A tryptophan sits on one of the target's loops, its broad indole ring just a short step along the chain from a pair of glycines. The target is a tetracyclin repressor-like C-terminal domain-containing protein from Streptomycetaceae, possibly just one domain of it, and the binder is a 123-residue nanobody.

Target sequence: MGYPFQSADRSRTLWDPALSVGQTYVALARKVGEQYGLPTGLTENERLGGSDVDLTVFQQFTQGVYDRYCSTNNFVLHGLLRGLLLTSIVILEKGGGSVARNHQWEGGLLDDLDAYVRAMWTD

Starting nanobody: QVQLVESGGGLAQAGGSLRLSCAASGRTSNILYMAWFRQPPGKEREFVAAGEWSGDRTYYADSVKGRFTISRDNAKNTVYLQMNSLKPEDTAVYYCAAIVLDLRSGGNWDTYWGQGTQVTVSS

Computed backbone of the complex, before any changes:
Amino acid sequence: MGYPFQSADRSRTLWDPALSVGQTYVALARKVGEQYGLPTGLTENERLGGSDVDLTVFQQFTQGVYDRYCSTNNFVLHGLLRGLLLTSIVILEKGGGSVARNHQWEGGLLDDLDAYVRAMWTD
Amino acid sequence: QVQLVESGGGLAQAGGSLRLSCAASGRTSNILYMAWFRQPPGKEREFVAAGEWSGDRTYYADSVKGRFTISRDNAKNTVYLQMNSLKPEDTAVYYCAAIVLDLRSGGNWDTYWGQGTQVTVSS
Repeated sequence: MGYPFQSADRSRTLWDPALSVGQTYVALARKVGEQYGLPTGLTENERLGGSDVDLTVFQQFTQGVYDRYCSTNNFVLHGLLRGLLLTSIVILEKGGGSVARNHQWEGGLLDDLDAYVRAMWTD
Repeated sequence: QVQLVESGGGLAQAGGSLRLSCAASGRTSNILYMAWFRQPPGKEREFVAAGEWSGDRTYYADSVKGRFTISRDNAKNTVYLQMNSLKPEDTAVYYCAAIVLDLRSGGNWDTYWGQGTQVTVSS
């Protein structure tokens, strides 16, 4: 049983995790978004299940989380944000977007990106 | 609370090699990463390489990948930067940095800097 993330026009599935994984991601994204005043761009689809992704809003959400990850010097906050951020980047890139990467040191953030791409791969 | 002493800078010909050393002393148990930065003439300081103090992950700027290697000797509390295939563009003051966890701050880190060592690469 899955929890598909689909582009808003439903032309592409961006990520299709197990139900509990997708629900956990949405809950975390929503709470972090509330904490930082960032709309997520994720709308649960009651009829079809999963979430529709407004890629314009989700781009801004993902960029906002990236900027906060890179601007804090708190080791624990880095760990709390890292998984959410990497997952969000993969979803965004599958939708054709990317974060603007203007920080010279990202704490090794993107070394794990290939592992996330492989774990999240959808055709 | 961490002191850093760099050595190994000097003159090299293009295509040559140099090895920089950075010895750490003081409260080294809280070091998270050791890193090298450089400041070319008339430019801002830029990231070169970093390695985990207690782990095996290493990170490199794109401009040095495949030419420079960071390594460490735990017994000597020393990190190295092996610089091969040197180019005139590698001319800079090279700084060692330690990213150190501050246990009193609820998980923040601080950065400690060495004094720098000059590397000059002539054509």

Every structure and binding effect described here is computed, and none has been measured. Residues are numbered sequentially along each chain, with no antibody numbering scheme. Each trial makes substitutions in the reference, the best design so far. At first that is the starting nanobody, which the modelling cannot place on the target with confidence.

Trial 1 combines Y33K, Y59W and W109Y, one in each CDR, and is predicted to impair binding. One aromatic becomes a positively charged lysine and the others change size. With no reliable pose before or after, contacts cannot explain the result.

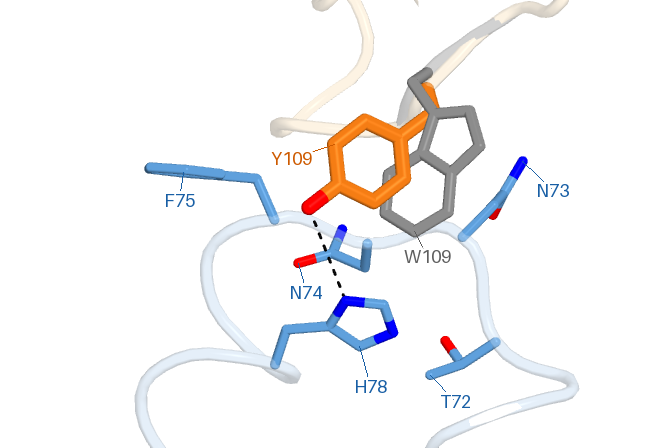
W109Y beside target N73, N74, F75 and H78, with the old side chain gray, the new one orange and target residues blue. Each close-up shows one of several predicted models, with close polar atoms joined by dashes; the text follows the consensus of the predictions, so the two can differ.

In trial 2, A50T and R57N in CDR2 join L101Y in CDR3, and predicted affinity decreases. The substitutions add hydroxyl groups and remove a positive charge, but the nanobody's placement remains uncertain.

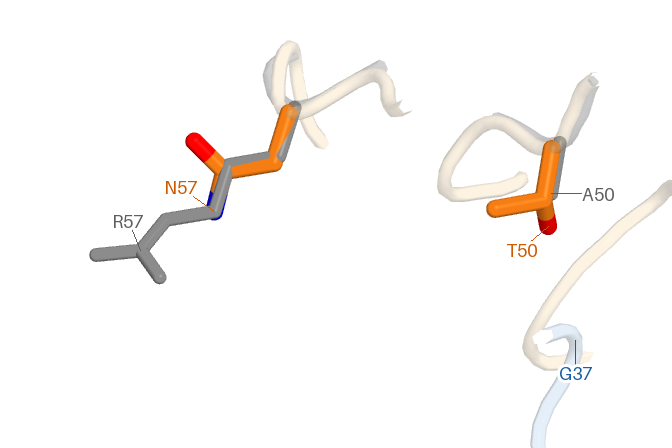
R57N and A50T with target G37, the old binder laid onto the new pose.

Trial 3 tries N30G, D56G and I99A, leaving predicted binding about the same. Trimming a side chain in each CDR yields no dependable pose, and the reference stays.

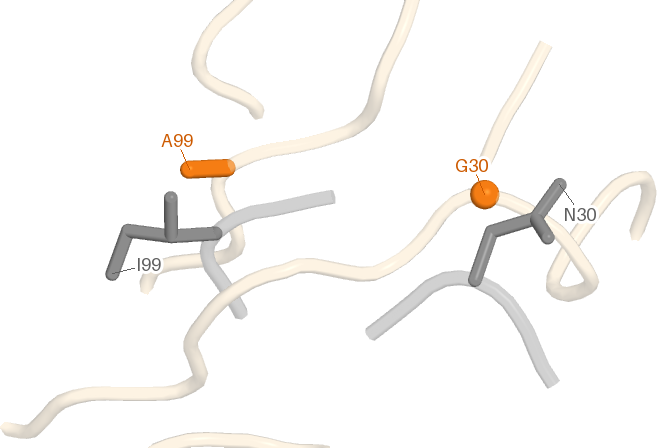
N30G and I99A, with no target residue close enough to draw.

W109Y alone, in trial 4, is expected to hurt. This CDR3 position exchanges an indole for a smaller phenol, though there is no trustworthy interface in which to read the effect.

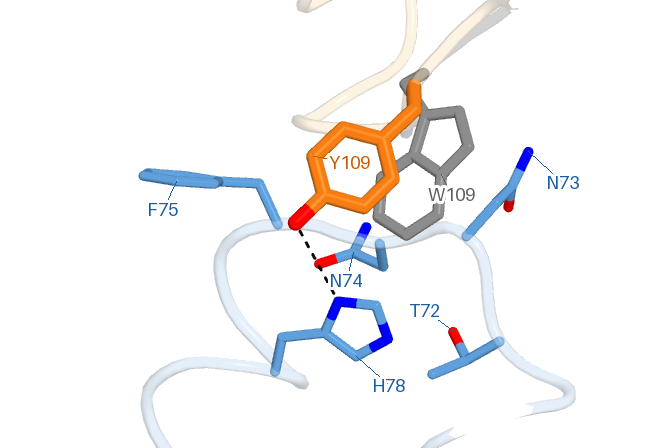
W109Y with target T72, N73, N74, F75 and H78.

Trial 5 makes S105R in the nanobody's CDR3, for a predicted loss. A short polar side chain becomes long and cationic, and the binding mode stays unresolved.

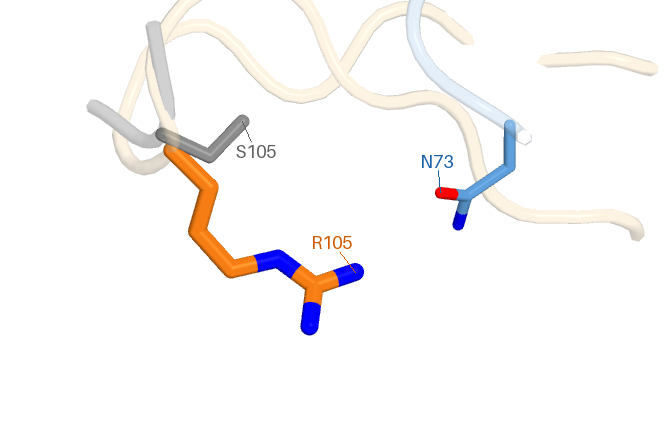
S105R with target N73.

With M34S, D56G and T111V, trial 6 is expected to be a weaker binder. CDR1 loses a hydrophobic side chain, CDR2 a negative charge and CDR3 a hydroxyl. Again, no settled contacts are available to explain why.

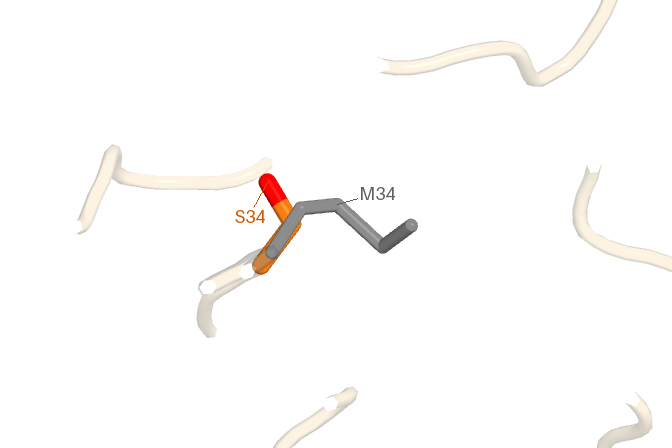
M34S, with no target residue near enough to show.

Trial 7 brings together Y33K, A97W and I99A, and predicted affinity increases sharply. A confident pose appears. K33 in CDR1 hydrogen-bonds to the backbone of target G107, while W97, at the base of CDR3, lies against the loop tryptophan, target W105. A99 has no lasting contact with the target.

The chemistry makes sense: lysine can donate a hydrogen bond to a backbone carbonyl, and an indole offers another indole far more surface than alanine does. A97W is the only substitution not already tried, which makes it a tempting explanation, but it may depend on its companions. All three carry forward into the new reference.

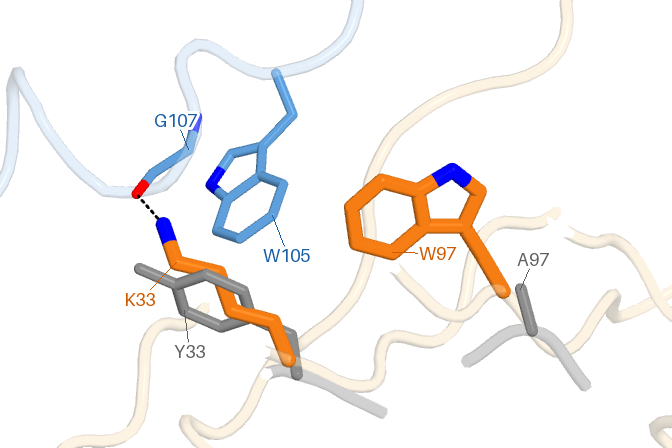
Y33K and A97W with target W105 and G107.

Trial 8 applies Y59I, G107A and W109V to the nanobody and gives a large predicted loss. In the reference, Y59 in CDR2 covers target W105, G108 and D111. The nanobody's G107 makes a backbone-to-backbone hydrogen bond with target F75, and its W109 makes one with target N73 while resting against N73, N74, F75 and H78. The variant has no reliable pose. Branched aliphatics may be poor stand-ins for flat rings, and alanine may restrict a turn that needs glycine, but these effects cannot be separated.

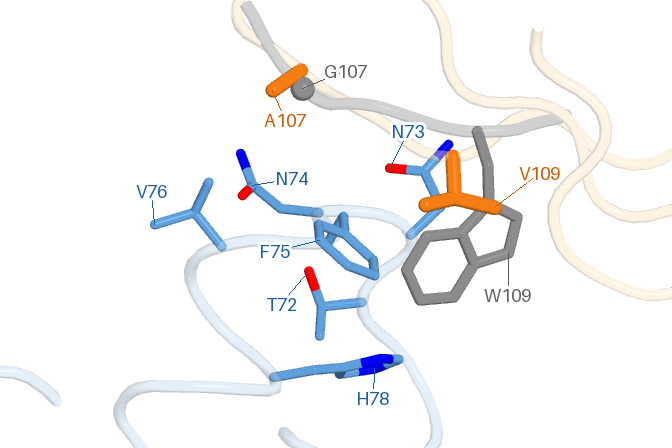
W109V and G107A with target N73, N74, F75, V76 and H78.

K33Y, R104E and D110Y make up trial 9, which is predicted to impair binding severely. The pose becomes uncertain. Of the replaced residues, only K33 has a steady target contact, its hydrogen bond to G107, so restoring tyrosine is a plausible cause. The altered charges in CDR3 could also matter, perhaps by reshaping the loop.

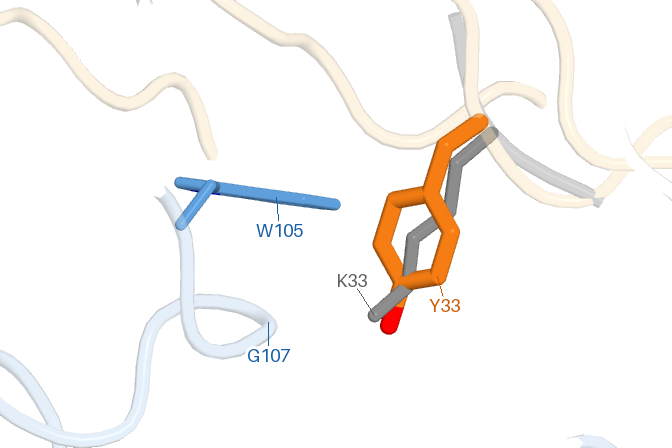
K33Y with target W105 and G107.

Trial 10 tests W109Y alone on the current reference, and predicted affinity falls. Tyrosine keeps the backbone hydrogen bonding to target N73 and still leans on N73 and H78, but it loses tryptophan's packing against N74 and F75. In this setting, the smaller ring seems to cover the patch less well.

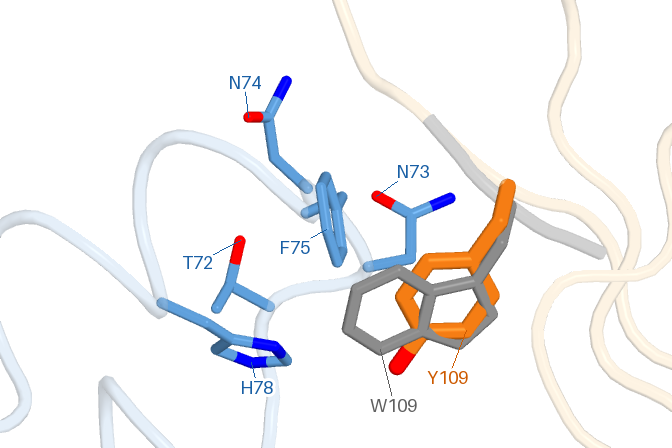
W109Y beside target T72, N73, N74, F75 and H78.

Trial 11 changes consecutive CDR3 residues with G106N, G107S and N108D, and is expected to be a much weaker binder. In the reference, the backbones of G106 and G107 hydrogen-bond to target N74 and F75 respectively, while N108 touches N73 and hydrogen-bonds to N74. The variant cannot be placed confidently. Glycine permits backbone angles that other residues find costly, and aspartate lacks asparagine's side-chain donor, so either kind of change could disturb this close fit.

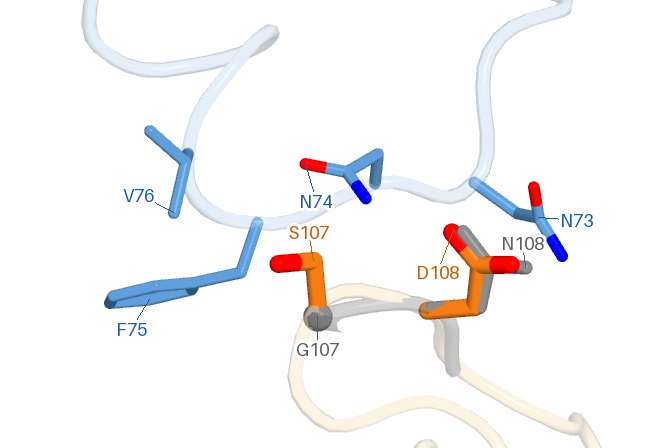
N108D and G107S with target N73, N74, F75 and V76, the variant laid onto the earlier design's pose.

For trial 12, with A50S, R57Y and W109Y, the predicted loss is large. No dependable pose remains. In CDR2 of the reference, A50 touches target W105, and R57 forms a salt bridge with target D112 despite lying near the like-charged R82. Serine brings a polar group to the tryptophan's side, and tyrosine cannot make the salt bridge. Both could add to the cost already seen for W109Y.

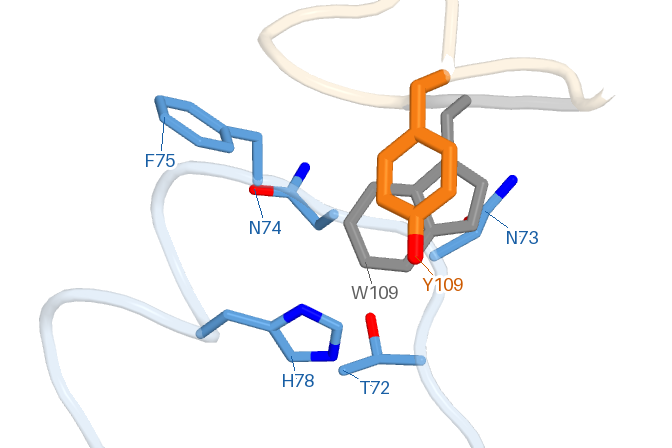
W109Y with target N73, N74, F75 and H78.

Trial 13 combines Y59L, G106E and N108D, and predicted affinity drops steeply. The modelling again fails to settle on a pose. The substitutions remove the ring lying over target W105, G108 and D111, and put negative charges at the positions that hydrogen-bond to target N74. Neighbouring carboxylates might also strain the CDR3 loop.

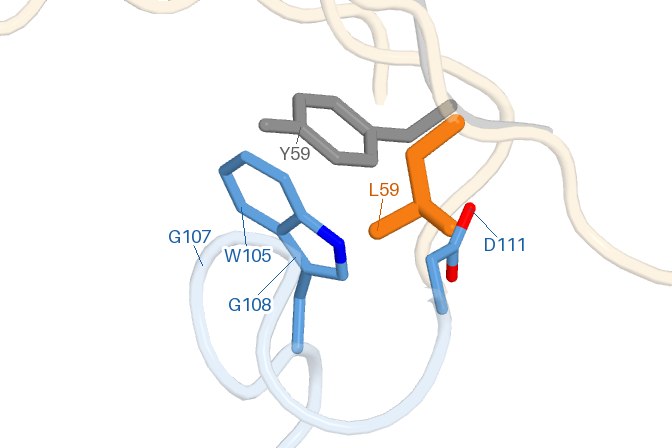
Y59L with target W105, G107, G108 and D111, the variant laid onto the earlier design's pose.

Trial 14 makes L32F, Y59W and W109Y, and is predicted to improve binding. F32 in CDR1 meets target F75 as leucine did, now as one aromatic against another. W59 spreads a larger ring over the same W105, G108 and D111. Y109 packs against N73, N74, F75 and H78 and keeps the backbone-to-backbone bond with N73, although other hydrogen bonding to N73 is lost, as is N108's packing there.

Since W109Y alone gives a predicted loss on the same reference, the gain probably comes from L32F, Y59W or the way the substitutions fit together. This design becomes the reference, with all three retained.

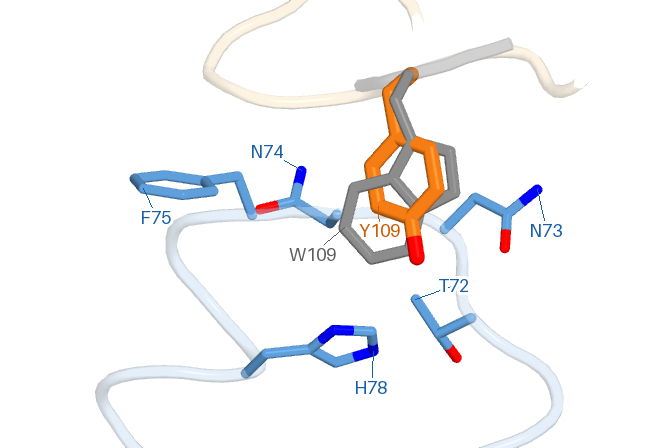
W109Y against target T72, N73, N74, F75 and H78.

R57I, G106S and G107S, in trial 15, are expected to hurt badly. The confident pose disappears. Isoleucine cannot pair with target D112, and the serines replace the glycines whose backbones bond to target N74 and F75. Even small side chains may be too much for this turn, though the lost salt bridge could be responsible instead.

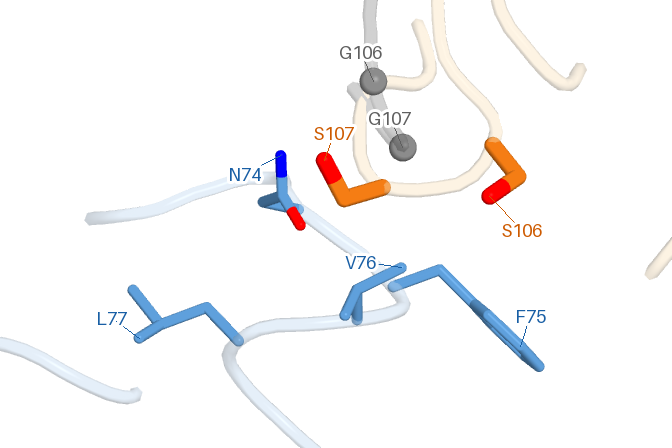
G107S and G106S with target N74, F75, V76 and L77, the variant laid onto the earlier design's pose.

Trial 16 removes a methyl group from the end of CDR1 with A35G, for a predicted gain. Neither alanine nor glycine makes steady contact with the target, but Y109 acquires a hydrogen bond to target N73. The effect is presumably indirect, perhaps a little extra room for nearby residues to settle. The substitution is kept.

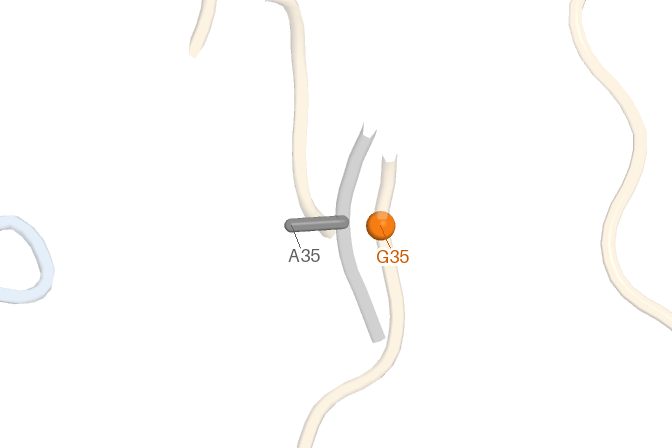
A35G, with no target residue within drawing range.

This is the best design overall, with a confident modelled interface and far stronger predicted binding than the start. It carries L32F, Y33K, A35G, Y59W, A97W, I99A and W109Y.

Final nanobody: QVQLVESGGGLAQAGGSLRLSCAASGRTSNIFKMGWFRQPPGKEREFVAAGEWSGDRTWYADSVKGRFTISRDNAKNTVYLQMNSLKPEDTAVYYCWAAVLDLRSGGNYDTYWGQGTQVTVSS

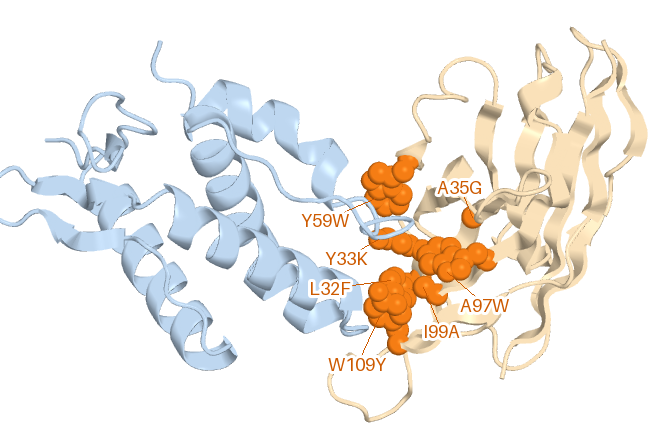
The final complex, with the target pale blue, the nanobody pale orange and side chains that differ from the start as orange spheres.

For this target, the predictions favor a largely aromatic pocket around W105, built from the nanobody's W97, W59, small A50 and framework F37 and F47. At its edge, they favor a donor such as K33 for the backbone of target G107 and a positive R57 for target D112.

Along target N73 to H78, they favor backbone hydrogen bonding from a CDR3 that keeps G106 and G107, followed by a neutral amide at 108 and an aromatic at 109. Whether tyrosine can replace tryptophan there depends on the surrounding residues. Hydrophobic F32 and L101 cover target F75, and away from direct contact the best design has small residues at 35 and 99.

The predictions argue against replacing the CDR3 glycines, adding acids at 106 and 108, removing the positive charge at 33 or 57, and trading the rings at 59 or 109 for aliphatic side chains. Each of these was tried only alongside other substitutions, so its individual cost remains an inference.